# Fitting a helical minibinder to an SRPBCC domain protein

The site on this SRPBCC domain-containing protein from Larkinella knui posed a mixed chemical problem. Aromatic and aliphatic side chains lay among histidines, serines and lysine-bearing loops, so a binder had to cover nonpolar surface without stranding polar groups away from water.

Target sequence: MTPSDFTTTLLVDQSPDEVFNTINDVDRWWTENLHGTSHQLNDEFTVHFPGIHESTQKVVTLIPGQKIEWLVTESDLTRFQERQEWTGTTIQFDITSKGDKTELRFTHVGLVPDVQCYTSCTQGWTHFINGSLLHLFTTGKGNPGKSVAKSKTAMD

Starting 72-residue binder: NPPSELDVRVLRSAIRFFLSFMFNPEDIRSEEDLEELREKFREYMREQIEDIVRDYNLEESFEEILEEILAQ

In silico complex, binder last:
């Protein structure tokens, strides 16, 4: 982690174990267009935002109630010339008790101002972490990217 | 009842995210371009946030937020 890596923090009422388990239900807060699993060490999952982003994450740290780390092994940010900028970066969730609340610190190691997608990617994380995931913790409903099944019913 | 600040926050962040990926600012050169962007964006967002807008009564907030962001 460097001072310029994107990071943001949530403070929530759920226990550390609840926060941990909810993050691992990735389709509830990030995207329903998900293939694979994230529940065990070395699990891999691919997320897909049509026309925007595809990336594969590998679970490299999984410490219940404390820490989750994903290594991004493949990426394609289709709108940018540097389409593979996420590859080799690390996505980290650090979970800490803070009195009767739980602090979640999100960090994307390697997502720094020099990368081409920085502004768009940090706006994305701001939505999915500070918006969708926080809303999921607070109300039970996130705002993940939706599956595209509806587009298949359109006439030619 | 009016939507909560958290509901509005989710909606605002969703709008910023999807706008940032849907258009290149250099392609907006007229009011006609901007109106076309609005219509395309509304159509796209229907699929992505329809449930949260409906479930939390955010239709008026959506239009207000979109115009606020586009004015920037």
């Amino acid at each position: 982690m460097t001072p310029s890596d994107f990071t943001t923090t949530l403070l929530v009422d759920q226990s550390p174990d609840e926060v941990f388990n909810t993050i691992n239900d990735v389709d509830r807060w990030w995207t329903e267009n998900l293939h694979g699993t994230s529940h065990q060490l070395n699990d891999e999952f691919t997320v897909h935002f049509p026309g925007i982003h595809e990336s594969t994450q590998k679970v490299v740290t999984l410490i219940p109630g404390q820490k989750i780390e994903w290594l991004v092994t493949e990426s394609d940010l289709t709108r940018f010339q540097e389409r593979q900028e996420w590859t080799g970066t690390t996505i980290q969730f650090d979970i800490t008790s803070k009195g009767d609340k739980t602090e979640l610190r999100f960090t994307h190691v390697g997502l720094v101002p020099d990368v081409q997608c920085y502004t768009s990617c940090t706006q994305g994380w701001t939505h999915f972490i500070n918006g969708s995931l926080l809303h999921l913790f607070t109300t039970g409903k996130g705002n993940p990217g939706k599956s595209v099944a509806k587009s298949k019913t359109a006439m030619d | 009842n009016p939507p909560s600040e958290l509901d509005v926050r989710v909606l605002r962040s969703a709008i910023r995210f999807f706008l940032s990926f849907m258009f290149n600012p250099e392609d907006i050169r007229s009011e006609e371009d901007l109106e076309e962007l609005r219509e395309k964006f509304r159509e796209y967002m229907r699929e992505q946030i329809e449930d949260i807008v409906r479930d939390y009564n955010l239709e008026e907030s959506f239009e207000e937020i979109l115009e606020e962001i586009l004015a920037q």

Every structure was computed, and each replacement's effect was inferred from the predicted interface rather than measured. Each mutant was made from, and compared with, the best design so far, called the template. All replacements were in the binder.

## The edges of the interface

N24D changed a loop asparagine that grazed target Arg79. Modeling suggested that the binder retained its affinity, and the template stood. Asp24 stayed at the fringe of that arginine, apparently too loosely placed for its charge to matter.

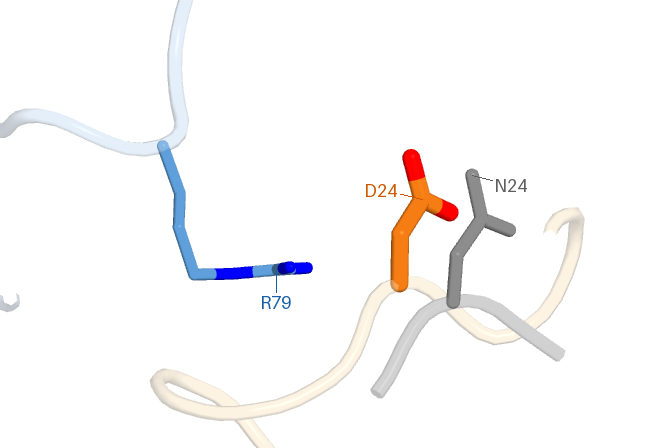
N24D beside target Arg79, with the old side chain gray, the new one orange and target residues blue. Here and below, any dashes link polar atoms that lie close in one sampled model; a bond that most other predictions lack is treated as absent in the text.

Y44H+E47D+D55Q altered second-helix residues that brushed target Ile52, Lys146 and Lys141, respectively. In predicted binding, this was neither a gain nor a loss, and it was not kept. Gln55 settled against target Lys141 while His44 had no steady partner, so small effects may have cancelled.

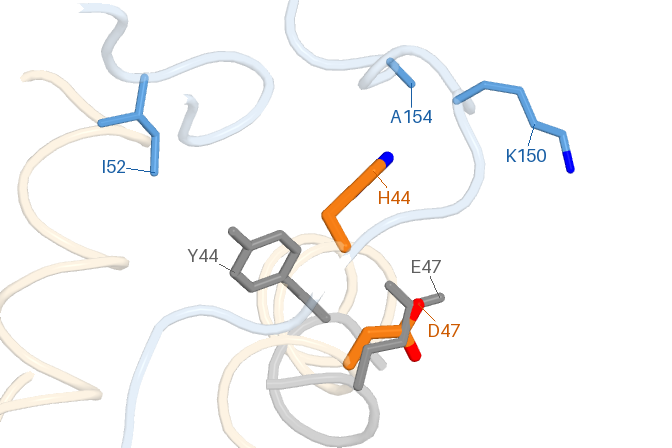
E47D and Y44H with target Ile52, Lys150 and Ala154.

L6F+I49S replaced a leucine lying against target Leu134, His135 and Thr138, and an isoleucine skimming target Asn143. With both applied, binding was expected to persist unchanged, so the template stayed. Phe6 kept the first two partners, and Ser49 made only glancing contacts. New packing elsewhere perhaps offset lost polar bonds to target Lys146.

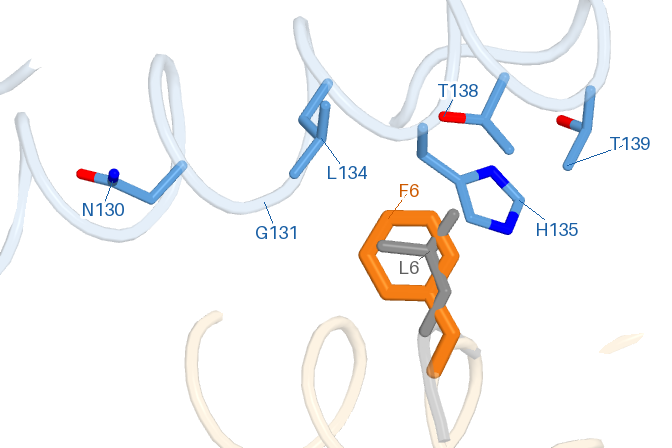
L6F with target Leu134, His135 and Thr138.

## The face against target His127

A14K lengthened an alanine that rested on target His127 and hydrogen-bonded to it through the backbone. Binding was predicted to stay flat, and alanine was retained. Lys14 added hydrogen bonds to target Asn143 and the Pro144 backbone, which may only have repaid the cost of confining a flexible, charged chain.

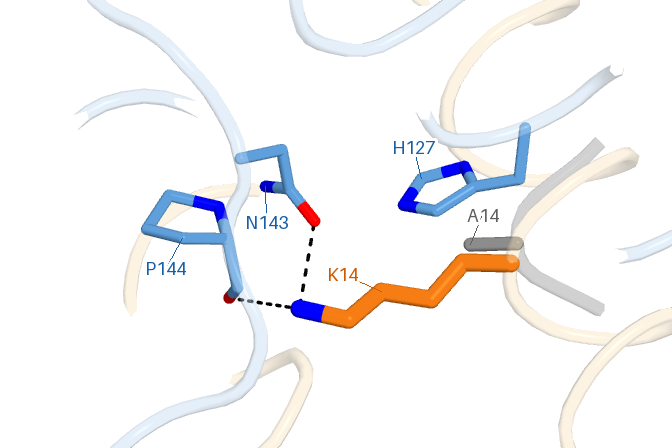
A14K with target His127, Asn143 and Pro144.

A14T+D55R changed the same alanine and an aspartate just reaching target Lys141. In the model, the pair appeared to impair binding and was dropped. No reliable pose emerged. Threonine's branching in a helix, or arginine's charge near a lysine, could have been responsible.

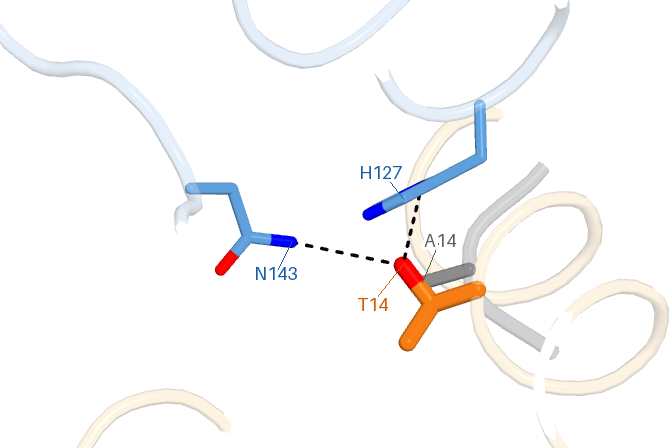
A14T with target His127 and Asn143.

F17S removed a ring seated on target Gly124 and Phe128. The mutant was predicted to lose much of its affinity and could not be placed with confidence. Serine probably left empty the space that a ring could fill over glycine.

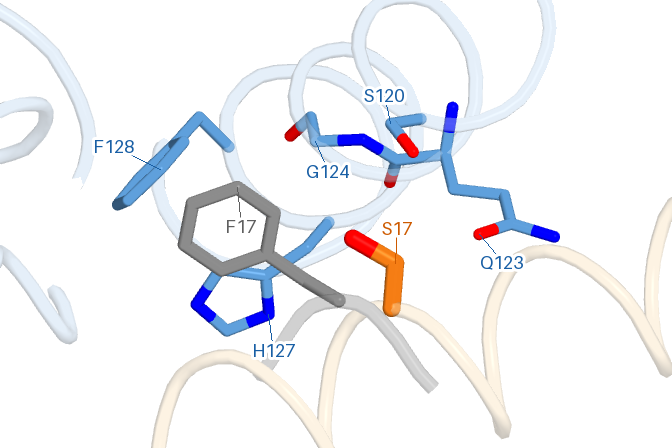
F17S with target Gly124, His127 and Phe128.

S13A deleted the hydroxyl of a serine hydrogen-bonded to target His127. Modeling suggested that the binder lost affinity. Its placement became uncertain, but the missing hydrogen bond was a plausible cause.

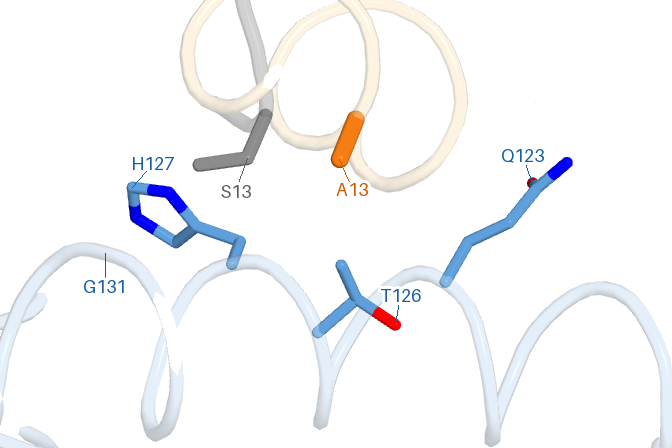
S13A with target Gln123, Thr126 and His127.

F17E+E47Q replaced the ring over target Gly124 and Phe128, along with a glutamate grazing target Lys146. In predicted binding, this was a long step backward, with no dependable pose. Loss of the ring was the likelier cause, given F17S, although the two replacements were not separated.

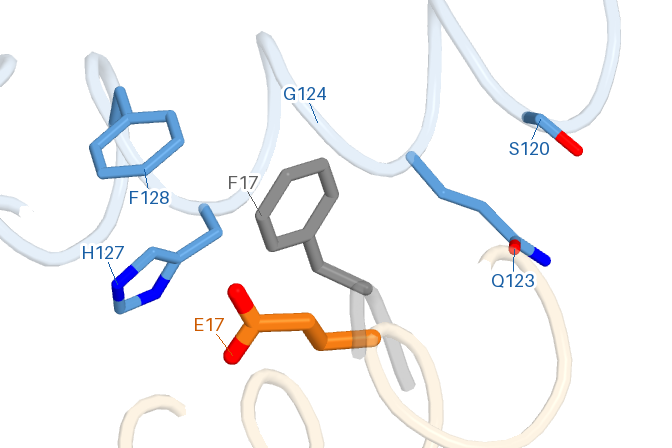
F17E laid onto the earlier design's pose, with target Gly124, His127 and Phe128.

## Around the target's lysine-bearing loop

R9P+D51N changed an arginine lightly touching target Asn130 and Leu134, and an aspartate salt-bridged to target Lys141 and Lys146. With both applied, binding was expected to weaken sharply. No trustworthy complex resulted. Proline may have disrupted the first helix, and neutral asparagine could not form the salt bridges.

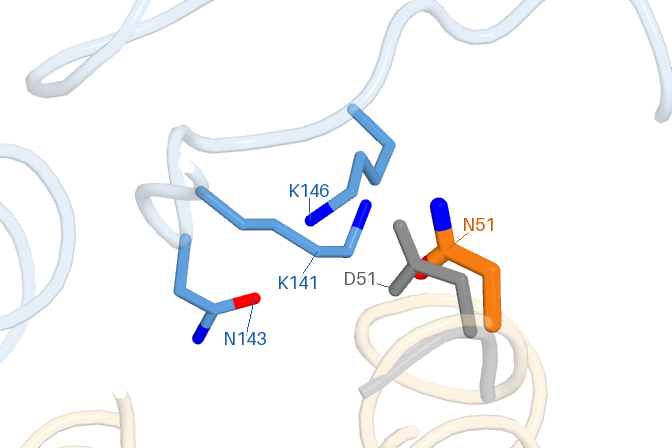
D51N laid onto the earlier design's pose, with target Lys141, Asn143 and Lys146.

E47D, now alone, shortened the glutamate at the edge of target Lys146. Binding was predicted to go up, and this mutant became the template. Asp47 only brushed target Lys146 and Ser151, but the backbone of binder Gln48 gained a hydrogen bond to target Asn143. The benefit may have been indirect, and masked earlier by Y44H+D55Q.

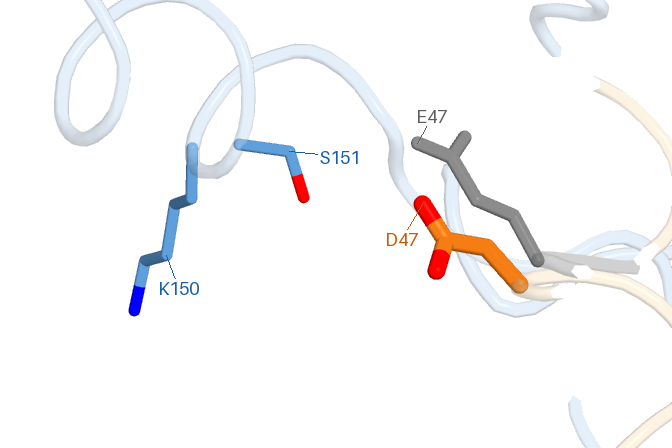
E47D with target Lys150 and Ser151.

F18Y+Q48E+I52F altered a phenylalanine grazing target Ile52, a glutamine hydrogen-bonded to target Asn143 and Lys146, and the binder's own Ile52, which skimmed target His135 and Asn143. The set appeared to improve modeled binding and was carried forward. Tyr18 and Phe52 turned those light touches into packing, while Glu48 held target Lys146. Fuller packing plausibly outweighed a lost salt bridge to target Lys141, though no single replacement could be credited.

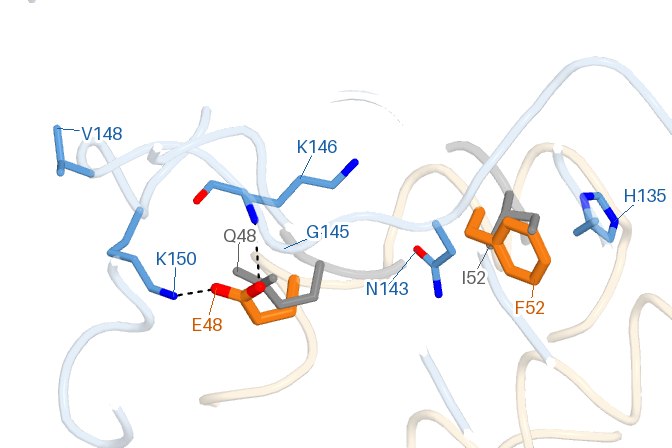
Q48E and I52F with target His135, Asn143 and Lys146.

## Along the first helix

L6Y replaced the leucine against target Leu134, His135 and Thr138. The mutant was predicted to lose affinity and was set aside. Tyr6 hydrogen-bonded to all three, but binder Val10 lost contact with target His127 and Asn143. Since phenylalanine had been tolerated in an earlier pair, accommodating the hydroxyl may have shifted the helix.

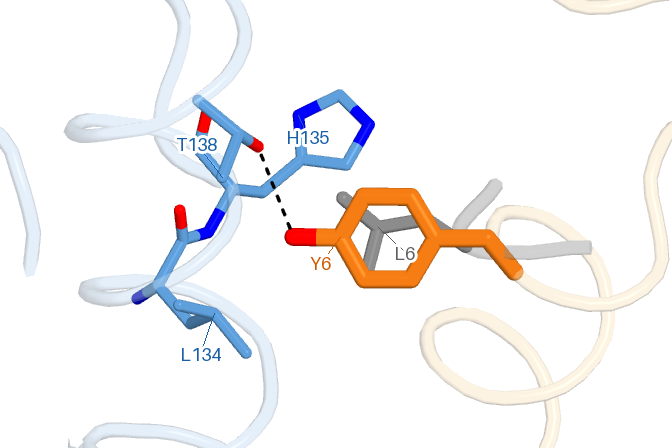
L6Y with target Leu134, His135 and Thr138.

S13D put a carboxylate in place of the hydroxyl bonded to target His127. Modeling suggested that affinity fell. Asp13 still lay against the histidine but made no hydrogen bond, which, like S13A, pointed to a role for that bond.

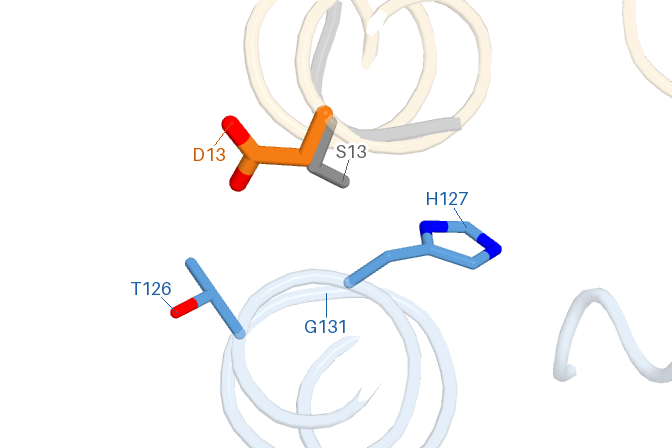
S13D with target Thr126, His127 and Gly131.

F21Y+F52N changed one ring nested among target Ile52, Leu77, Phe80, Ser120 and Cys121, and another on target His135 and Asn143. In predicted binding, it fell far behind the template. Tyr21 packed against only target Ile52 and Ser120, and Asn52 had no lasting contact. Added polarity at either position could have explained the loss.

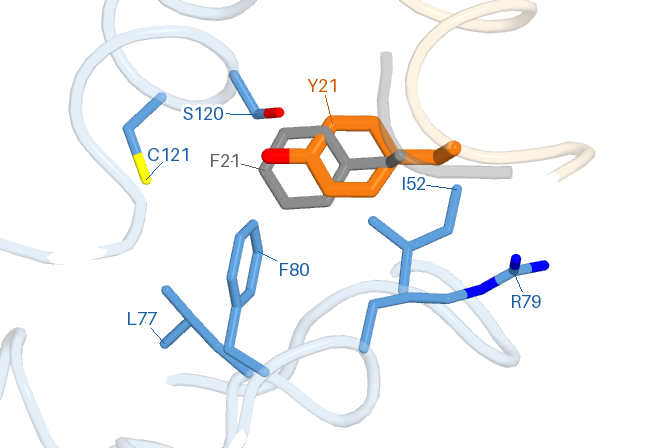
F21Y with target Ile52, Leu77, Phe80 and Ser120.

A14D+F21K introduced charges at the alanine on target His127 and at that same nested ring. With both applied, binding was expected to weaken greatly. The pose was unresolved, but burying either charge would probably have been costly.

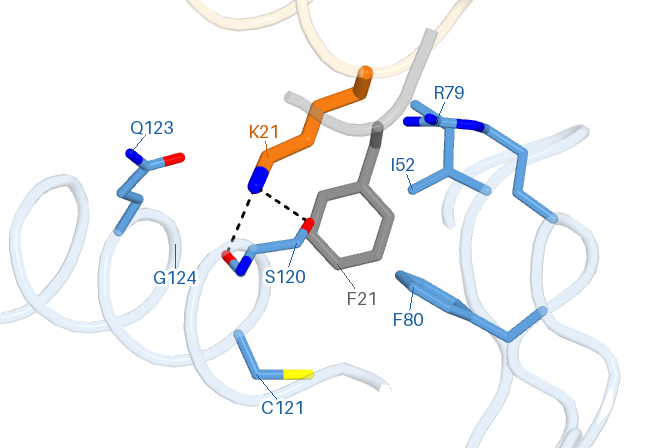
F21K with target Ile52, Arg79, Phe80 and Ser120.

## Facing the target's C-terminal stretch

M22L+L37F replaced a methionine grazing target Arg79 and a leucine with no steady target partner. Binding was predicted to rise, and the pair entered the template. Leu22 met target Ile52 and Met155, and binder Phe37, Lys40 and Tyr44 also gathered around that methionine. This new patch probably explained the joint gain.

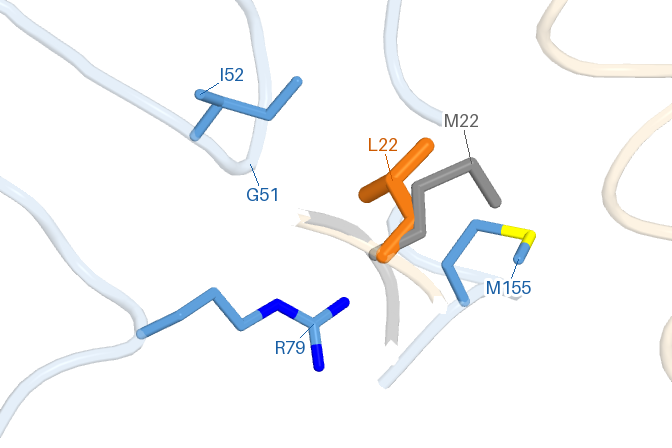
M22L with target Ile52, Arg79 and Met155.

I49L moved the branch point of a side chain resting on target Asn143. It appeared to improve computed binding and was adopted. Leu49 touched that asparagine less, while binder Phe17 reached target Ile52 and binder Asp27 formed a salt bridge with target Arg79. Leucine, which suits helices, may have subtly reseated the binder.

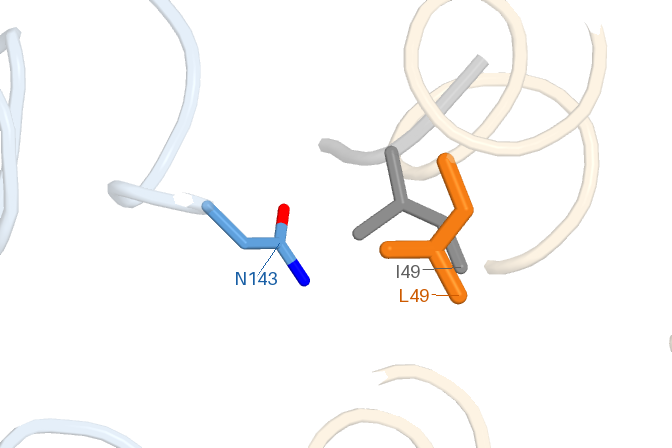
I49L with target Asn143.

L49F enlarged the leucine now skimming target Asn143. The mutant was predicted to suffer a large loss of affinity, so leucine stayed. The new ring packed against the asparagine, but the salt bridge to target Arg79 disappeared. Crowding was possible, though the contacts hardly explained so large a drop.

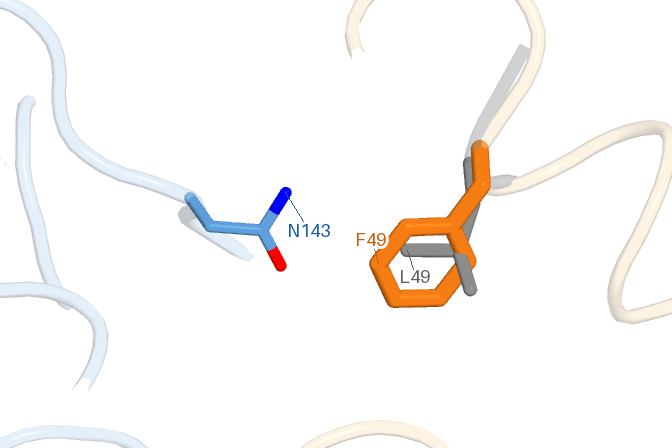
L49F with target Asn143.

R9L+K40R changed an arginine without steady target contact and a lysine lying on target Met155. Modeling suggested that affinity was retained, and the template stood. Leu9 only brushed target Asn130 and Gly131, while Arg40 kept the methionine contact, presumably because either long side chain could supply it.

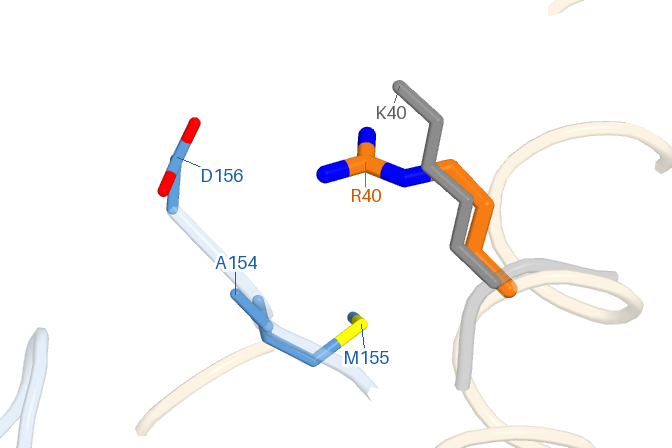
K40R with target Ala154, Met155 and Asp156.

## The whole interface

The best design carried F18Y+M22L+L37F+E47D+Q48E+I49L+I52F and was predicted to bind far better than the start, with a confidently modeled interface.

Final sequence: NPPSELDVRVLRSAIRFYLSFLFNPEDIRSEEDLEEFREKFREYMRDELEDFVRDYNLEESFEEILEEILAQ

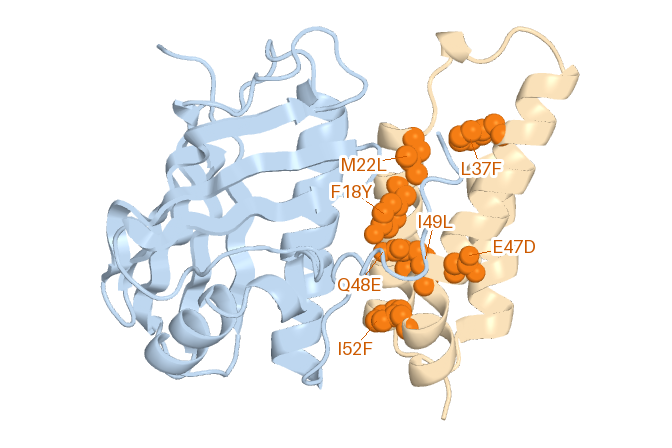
The final complex, with the target pale blue, the binder pale orange and side chains differing from the start as orange spheres.

On the binder's first helix, the predictions favored Phe17 over target Gly124 and Phe128, Phe21 against target Ile52 and Phe80, and the Ser13 hydroxyl for target His127. Leucine sufficed at position 6 and alanine at 14. As groups, they favored Tyr18, Glu48 and Phe52, with the rings reaching target Ile52 and His135, and nonpolar Leu22 and Phe37 around target Met155. On the second helix they also favored Asp47 and Leu49, with acidic side chains retained at 51 and 55 opposite target Lys146 and Lys141.

They disfavored losing the ring at binder position 17 or the hydroxyl at 13, and placing tyrosine at 6 or phenylalanine at 49. On evidence from combined replacements only, they also argued against proline at 9, threonine or aspartate at 14, more polar residues at 21 or 52, asparagine at 51 and arginine at 55.